# Reshaping a nanobody against an HMA domain

The starting design was a nanobody that lay across a helix, a strand and nearby loops of an HMA domain-containing protein from Actinomycetes.

Target sequence: MNKTFEVKGMTCGHCEGRVTSEILTIPGVTEVIASAEKANVIVESEVEISQESIELAVQRAGYSVVK

Starting nanobody, numbered sequentially along its chain: QVQLVESGGGLVQAGGSLRLSCAVSGRTDNVREVGWFRQAPGKEREFVATINLVSDLTLYADSVKGRFTISRDTAKNMVFLQMNSLKIEDTALYYCAVRTLRIDPSGSYRLDLDYWGQGTQVTVSS

Modelled complex:
Amino acid sequence: MNKTFEVKGMTCGHCEGRVTSEILTIPGVTEVIASAEKANVIVESEVEISQESIELAVQRAGYSVVK
Amino acid sequence: QVQLVESGGGLVQAGGSLRLSCAVSGRTDNVREVGWFRQAPGKEREFVATINLVSDLTLYADSVKGRFTISRDTAKNMVFLQMNSLKIEDTALYYCAVRTLRIDPSGSYRLDLDYWGQGTQVTVSS
Repeated sequence: MNKTFEVKGMTCGHCEGRVTSEILTIPGVTEVIASAEKANVIVESEVEISQESIELAVQRAGYSVVK
Repeated sequence: QVQLVESGGGLVQAGGSLRLSCAVSGRTDNVREVGWFRQAPGKEREFVATINLVSDLTLYADSVKGRFTISRDTAKNMVFLQMNSLKIEDTALYYCAVRTLRIDPSGSYRLDLDYWGQGTQVTVSS
């Protein structure tokens, strides 16, 4: 499963690392690509991951998902 | 470079319980998830349960929810699968496996299923 989420507030590579680290803590996530340049994150997973789980992980990193 | 040893399998009557153990050793600094999988004769290997070692969050296959519980002992690098209310269809060879963190040359972060144990047999009889 592959989903892309728009993320507000990522301005550098440091921000990308924080978002990535939080999303990787969701069980079943297998790959994460965060891009401050594109203001998004691409998440690959073994199972469907809820929007809420992603939103909470991005929030824990200090940023927000755009609805 | 990660070694996995399963134990705790055996023969048990339907409705009974078993607890499987997975000892994880070797180079464990990049291990992020430990999961249980199973394979019955003539069937493909299927996911059972996993635990993320950073968050302690868990995920279960629908077929085992409410009956199986995955847990861990951080001090001993051990992961457990408590199996209750066992059914005949739970009969299988049970494997533990780990996902390790790898950063691709492209910069993507991946959790790959790189290491597997040899398995422990669980047989549920009527």

In CDR3, Tyr109 and Leu111 hydrogen-bonded backbone to backbone with the target's strand at Val32 and Thr30, while their side chains rested against its helix. CDR2 met the helix's end and the loop at the target's Pro27. All structures and outcomes here were computed, not measured.

Each variant was built from, and compared with, the best design so far, called the reference.

## Arg108 and Leu109

With arginine in place of Ser108 and leucine in place of Tyr109, the reference was predicted to remain the better binder. Arginine lost serine's hydrogen bond to the target's Glu31. Leucine still touched the target's Leu24 but lost Thr20 and the backbone bond to Val32, suggesting a loosened strand pairing.

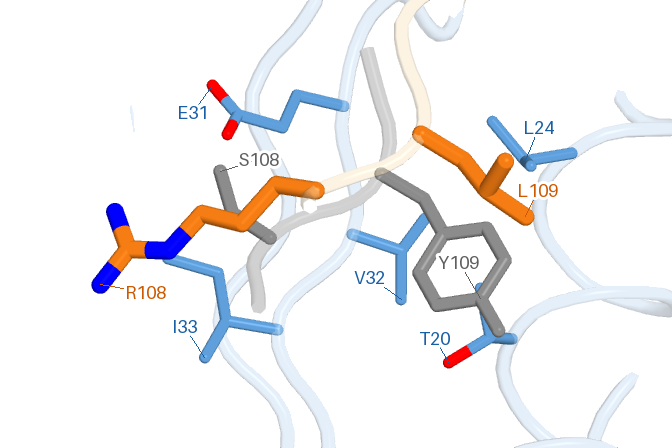
Leu109 and Arg108 near the target's Thr20, Leu24 and Glu31, with old side chains gray, new ones orange and target residues blue. In every panel, a dashed line is a polar contact in that particular model; the text counts only contacts that most of the models share.

## Glu58 and Gly59

Glutamate in place of Thr58 and glycine in place of Leu59 left predicted binding about on par with the reference. Position 58 stayed peripheral, and glycine gave up leucine's hold on the target's Pro27 and Val47. The binder's Thr50 and Phe47 moved into contact there, perhaps compensating.

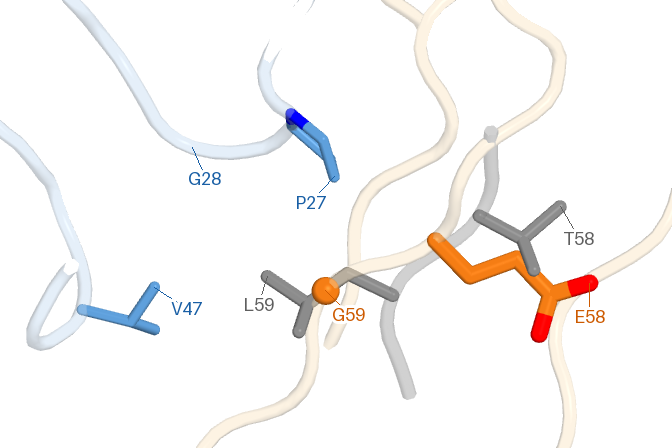
Gly59 and Glu58 with the target's Pro27 and Val47.

## Asp57 and Met111

Aspartate in place of Leu57, with methionine in place of Leu111, scored worse in the prediction. Both kept their contacts, so the cause was unclear, though a carboxylate is a poor partner for the nonpolar ring of the target's Pro27.

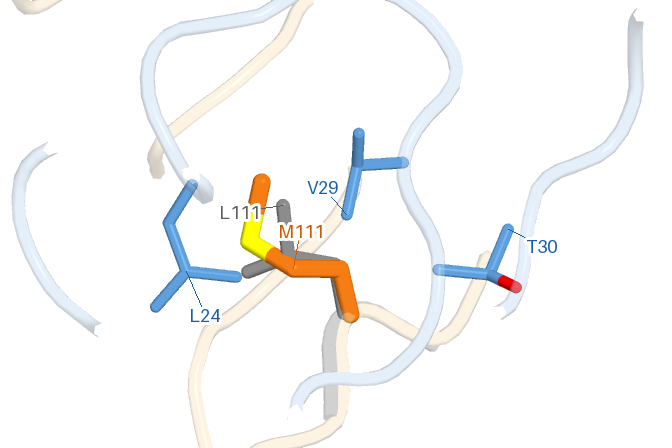
Met111 with the target's Leu24 and Thr30.

## Lys99 and Val109

The sequence containing lysine in place of Arg99 and valine in place of Tyr109 was expected to bind about as tightly as the reference. Lysine preserved the salt bridge to the target's Glu46, with less surface contact. Valine retained tyrosine's helix contacts and backbone bond.

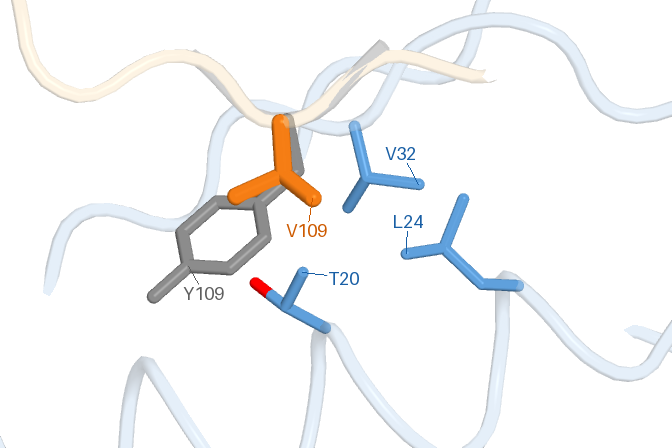
Val109 with the target's Thr20, Leu24 and Val32.

## Glu57 and Arg108

Given glutamate in place of Leu57 and arginine in place of Ser108, the variant was predicted to fall behind the reference. Arginine traded serine's hydrogen bond for a salt bridge with the target's Glu31, and the binder's Asp104 no longer lay near that acid. These apparent gains may have been outweighed by arginine's bulk or by placing a charge against the target's Pro27.

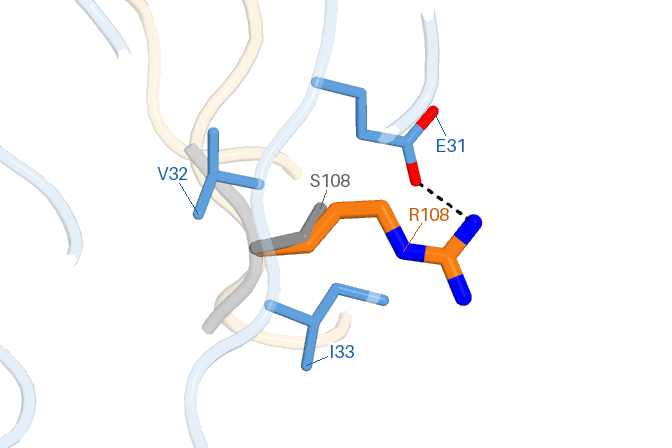
Arg108 with the target's Glu31 and Ile33.

## Arg54 and Leu104

Arginine in place of Val54 and leucine in place of Asp104 made the predicted binding superior to the reference's. Arginine only brushed the target's Thr25, where valine had nestled. Leucine removed a negative charge from beside the target's Glu31, a plausible but unisolated source of the gain. This variant became the reference.

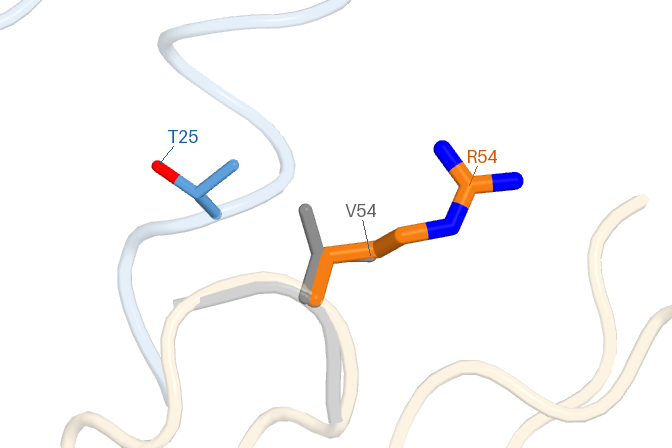
Arg54 with the target's Thr25.

## Met57 and Asp108

Methionine in place of Leu57, with aspartate in place of Ser108, was computed to be far worse. Methionine still lay against the target's Pro27. Aspartate replaced a hydrogen bond to the target's Glu31 with a like-charge encounter, and repulsion probably contributed.

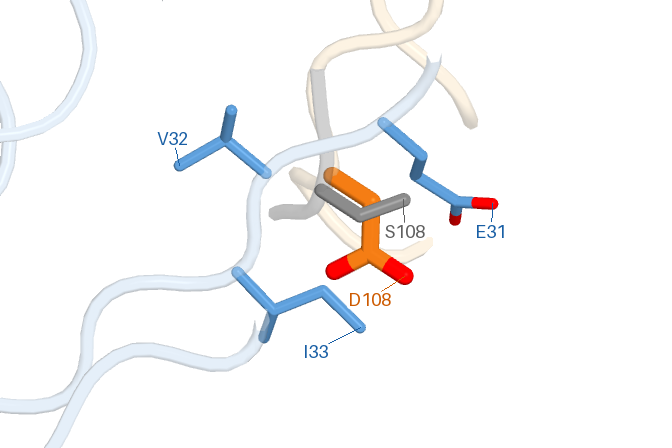
Asp108 with the target's Glu31 and Ile33.

## Val50 and Met109

The sequence with valine in place of Thr50 and methionine in place of Tyr109 was predicted to bind more loosely. Position 50 still just grazed the target's Pro27, and methionine reproduced tyrosine's contacts. The binder's Ser108 sat less snugly against the target's Glu31, but little else explained the decline.

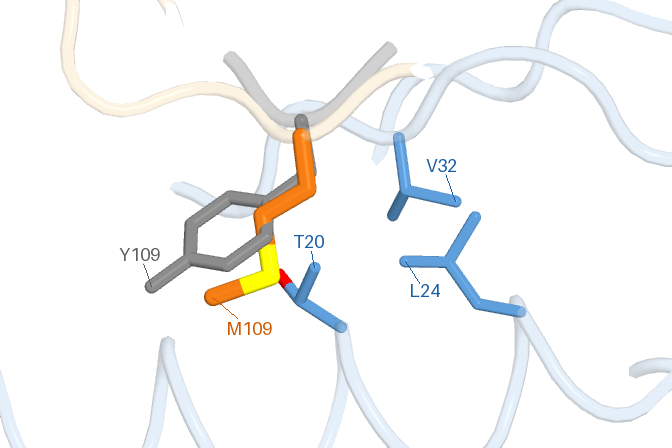
Met109 with the target's Thr20, Leu24 and Val32.

## Val58 and Tyr101

With valine in place of Thr58 and tyrosine in place of Leu101, the reference was expected to be much the better binder. Position 58 stayed marginal, tyrosine lost leucine's faint contact with the target's Leu24, and the binder's Arg110 left the target's Glu31. Such modest changes hardly explained the drop, though the larger ring might have disturbed CDR3.

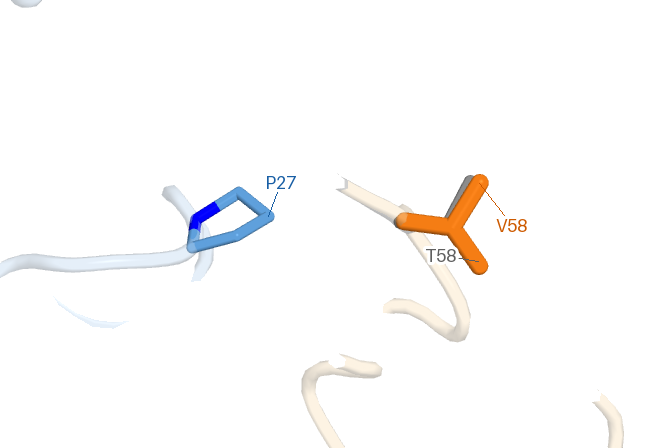
Val58 with the target's Pro27.

## Ala108 and Glu109

Alanine in place of Ser108 and glutamate in place of Tyr109 raised predicted binding above the reference's. Alanine fitted against the target's Glu31 and Ile33 without serine's hydrogen bond, which thus appeared dispensable. Glutamate kept the target's Thr20 and the backbone bond to Val32 but relinquished Leu24. The contacts offered no clear reason for the gain, and both swaps entered the reference.

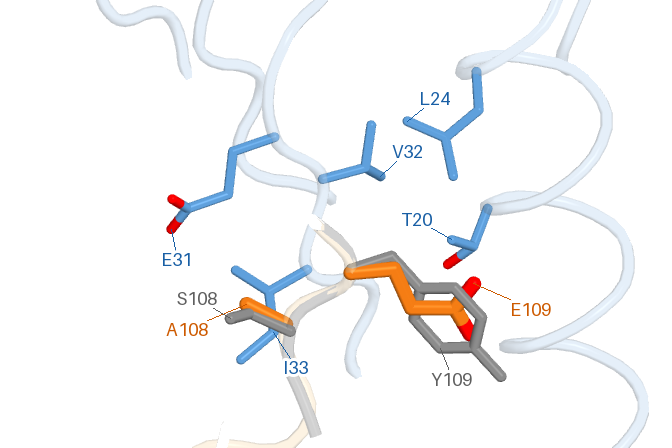
Glu109 and Ala108 with the target's Thr20, Leu24, Glu31 and Ile33.

## His57 and Met111

Histidine in place of Leu57, with methionine in place of Leu111, came out far worse in the model. Both retained their contacts, and the binder's Arg110 gained salt bridges to the target's Glu31 and Glu44. However, the binder's Leu59 slipped off the target's Pro27, hinting that the new ion pairs could not offset a poorer nonpolar fit.

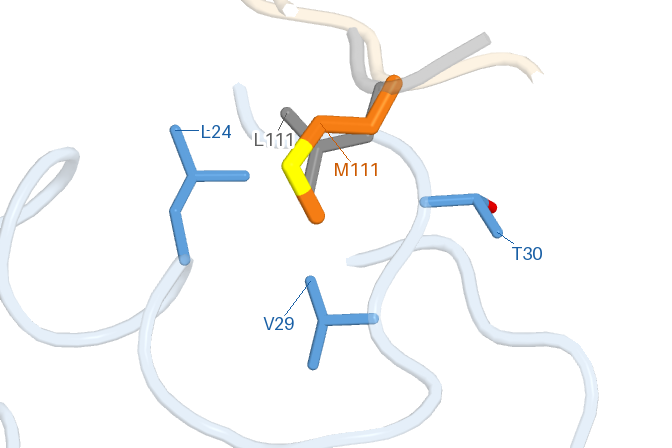
Met111 with the target's Leu24 and Thr30.

## Tyr33 and Phe107

The sequence containing tyrosine in place of Glu33 and phenylalanine in place of Gly107 was predicted to bind far more loosely, and could not be placed reliably on the target. In the reference, CDR1's Glu33 had skimmed the target's Leu24 and following loop, and Gly107 its Ile33. Either ring might have lacked room.

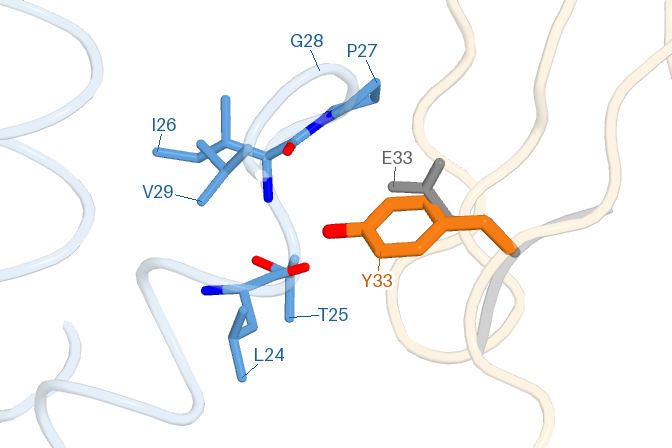
Tyr33, laid onto the earlier design's pose, with the target's Leu24 through Val29.

## Tyr110 and Tyr111

With tyrosine in place of both Arg110 and Leu111, the variant was expected to trail the reference by a wide margin, and its position was uncertain. Arginine had lain along the target's Glu31, while leucine had touched Leu24 and paired with Thr30's backbone. Rigid rings may have crowded this pairing.

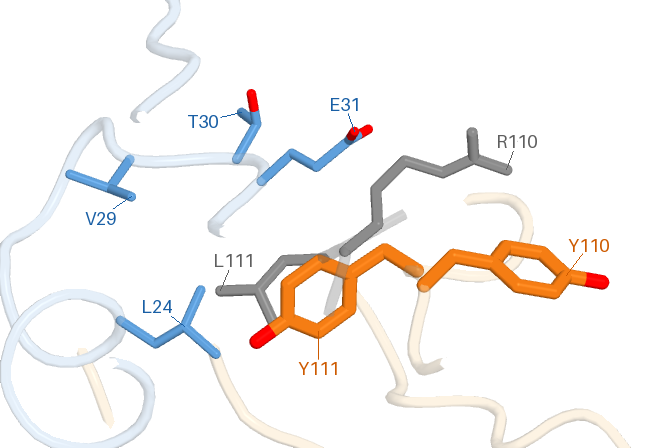
Tyr110 and Tyr111, laid onto the earlier design's pose, with the target's Leu24, Thr30 and Glu31.

## Ile59 and Tyr108

Isoleucine in place of Leu59 and tyrosine in place of Ala108 made predicted binding far inferior, despite added contacts elsewhere. Isoleucine still met the target's Pro27 and Val47. Tyrosine kept the target's Ile33 but lost Glu31, consistent with a site better suited to small side chains.

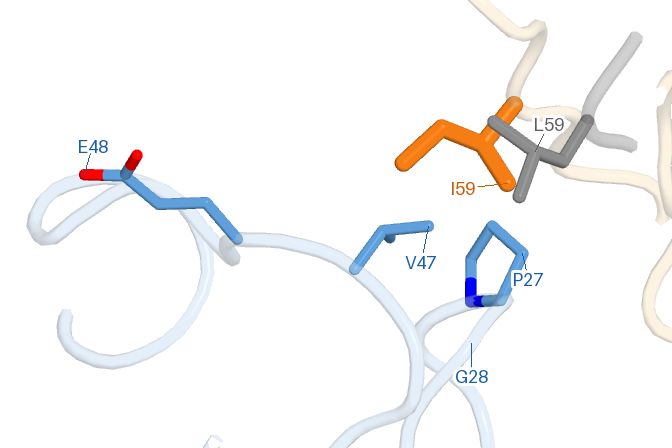
Ile59 with the target's Pro27 and Val47.

## Trp99 and Ser108

Tryptophan in place of Arg99, with serine in place of Ala108, was computed to be far worse and yielded no dependable binding geometry. Serine had served in earlier references, so suspicion fell on tryptophan, which is bulky and cannot form arginine's salt bridge with the target's Glu46.

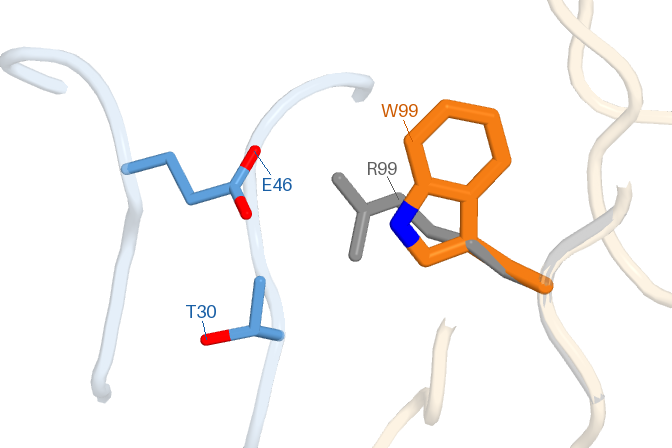
Trp99, laid onto the earlier design's pose, with the target's Thr30 and Glu46.

## Lys99 and Trp109

The sequence containing lysine in place of Arg99 and tryptophan in place of Glu109 was predicted to bind more tightly. Lysine maintained the salt bridge to the target's Glu46. Tryptophan kept the backbone bond to the target's Val32 and extended the helix contact from Thr20 to Ser21 and Leu24. That broader coverage probably helped, though the swaps were not separated. Both were kept.

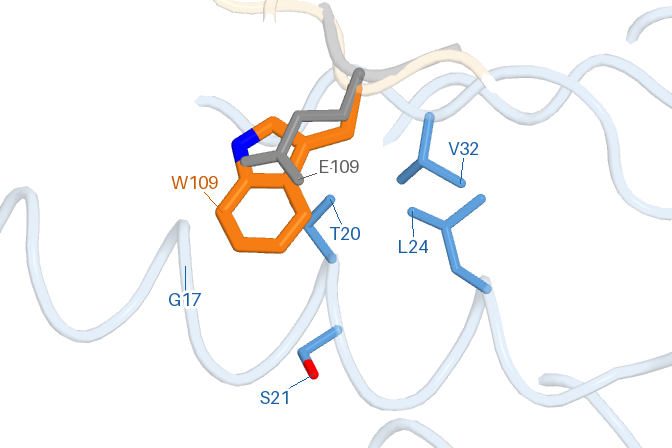
Trp109 with the target's Thr20, Ser21, Leu24 and Val32.

## The resulting design

This last variant was the best overall, carrying Arg54, Lys99, Leu104, Ala108 and Trp109. It was predicted to bind far better than the starting design, with a confidently modelled interface.

Final sequence: QVQLVESGGGLVQAGGSLRLSCAVSGRTDNVREVGWFRQAPGKEREFVATINLRSDLTLYADSVKGRFTISRDTAKNMVFLQMNSLKIEDTALYYCAVKTLRILPSGAWRLDLDYWGQGTQVTVSS

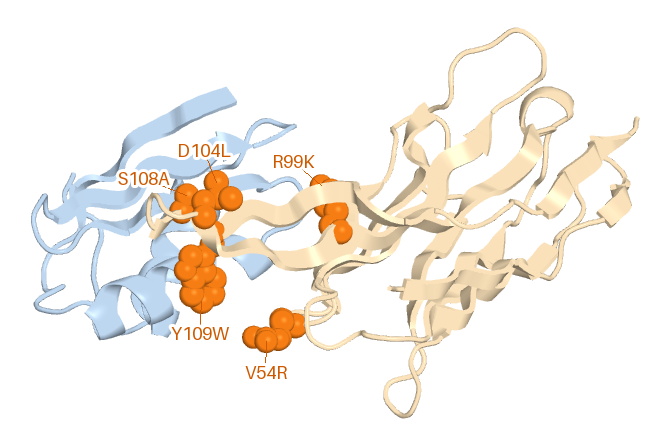
The final complex, with the target pale blue, the binder pale orange and side chains that differ from the start as orange spheres.

## What the target wanted

The predictions favored a CDR3 paired with the target's strand through the backbones of binder positions 109 and 111. Position 109 accepted varied side chains, with tryptophan covering the most helix, while leucine at 111 rested against the target's Leu24. They also favored a small residue at 108, a positive charge at 99 facing the target's Glu46, and Arg110 alongside its Glu31.

In CDR2, the favored arrangement kept Asn52 and Ser55 hydrogen-bonded to the backbone at the helix's end, with leucines at 57 and 59 against the target's Pro27. Every variant replacing Leu57 fared worse, whereas the loss of Leu59 could be tolerated.

Because swaps came in pairs, the cautions remained inferences. The predictions argued against acids at binder positions 104 and 108 near the target's Glu31, against bulk at 108, and against aromatic rings crowded into 33, 99, 101, 107, 110 or 111.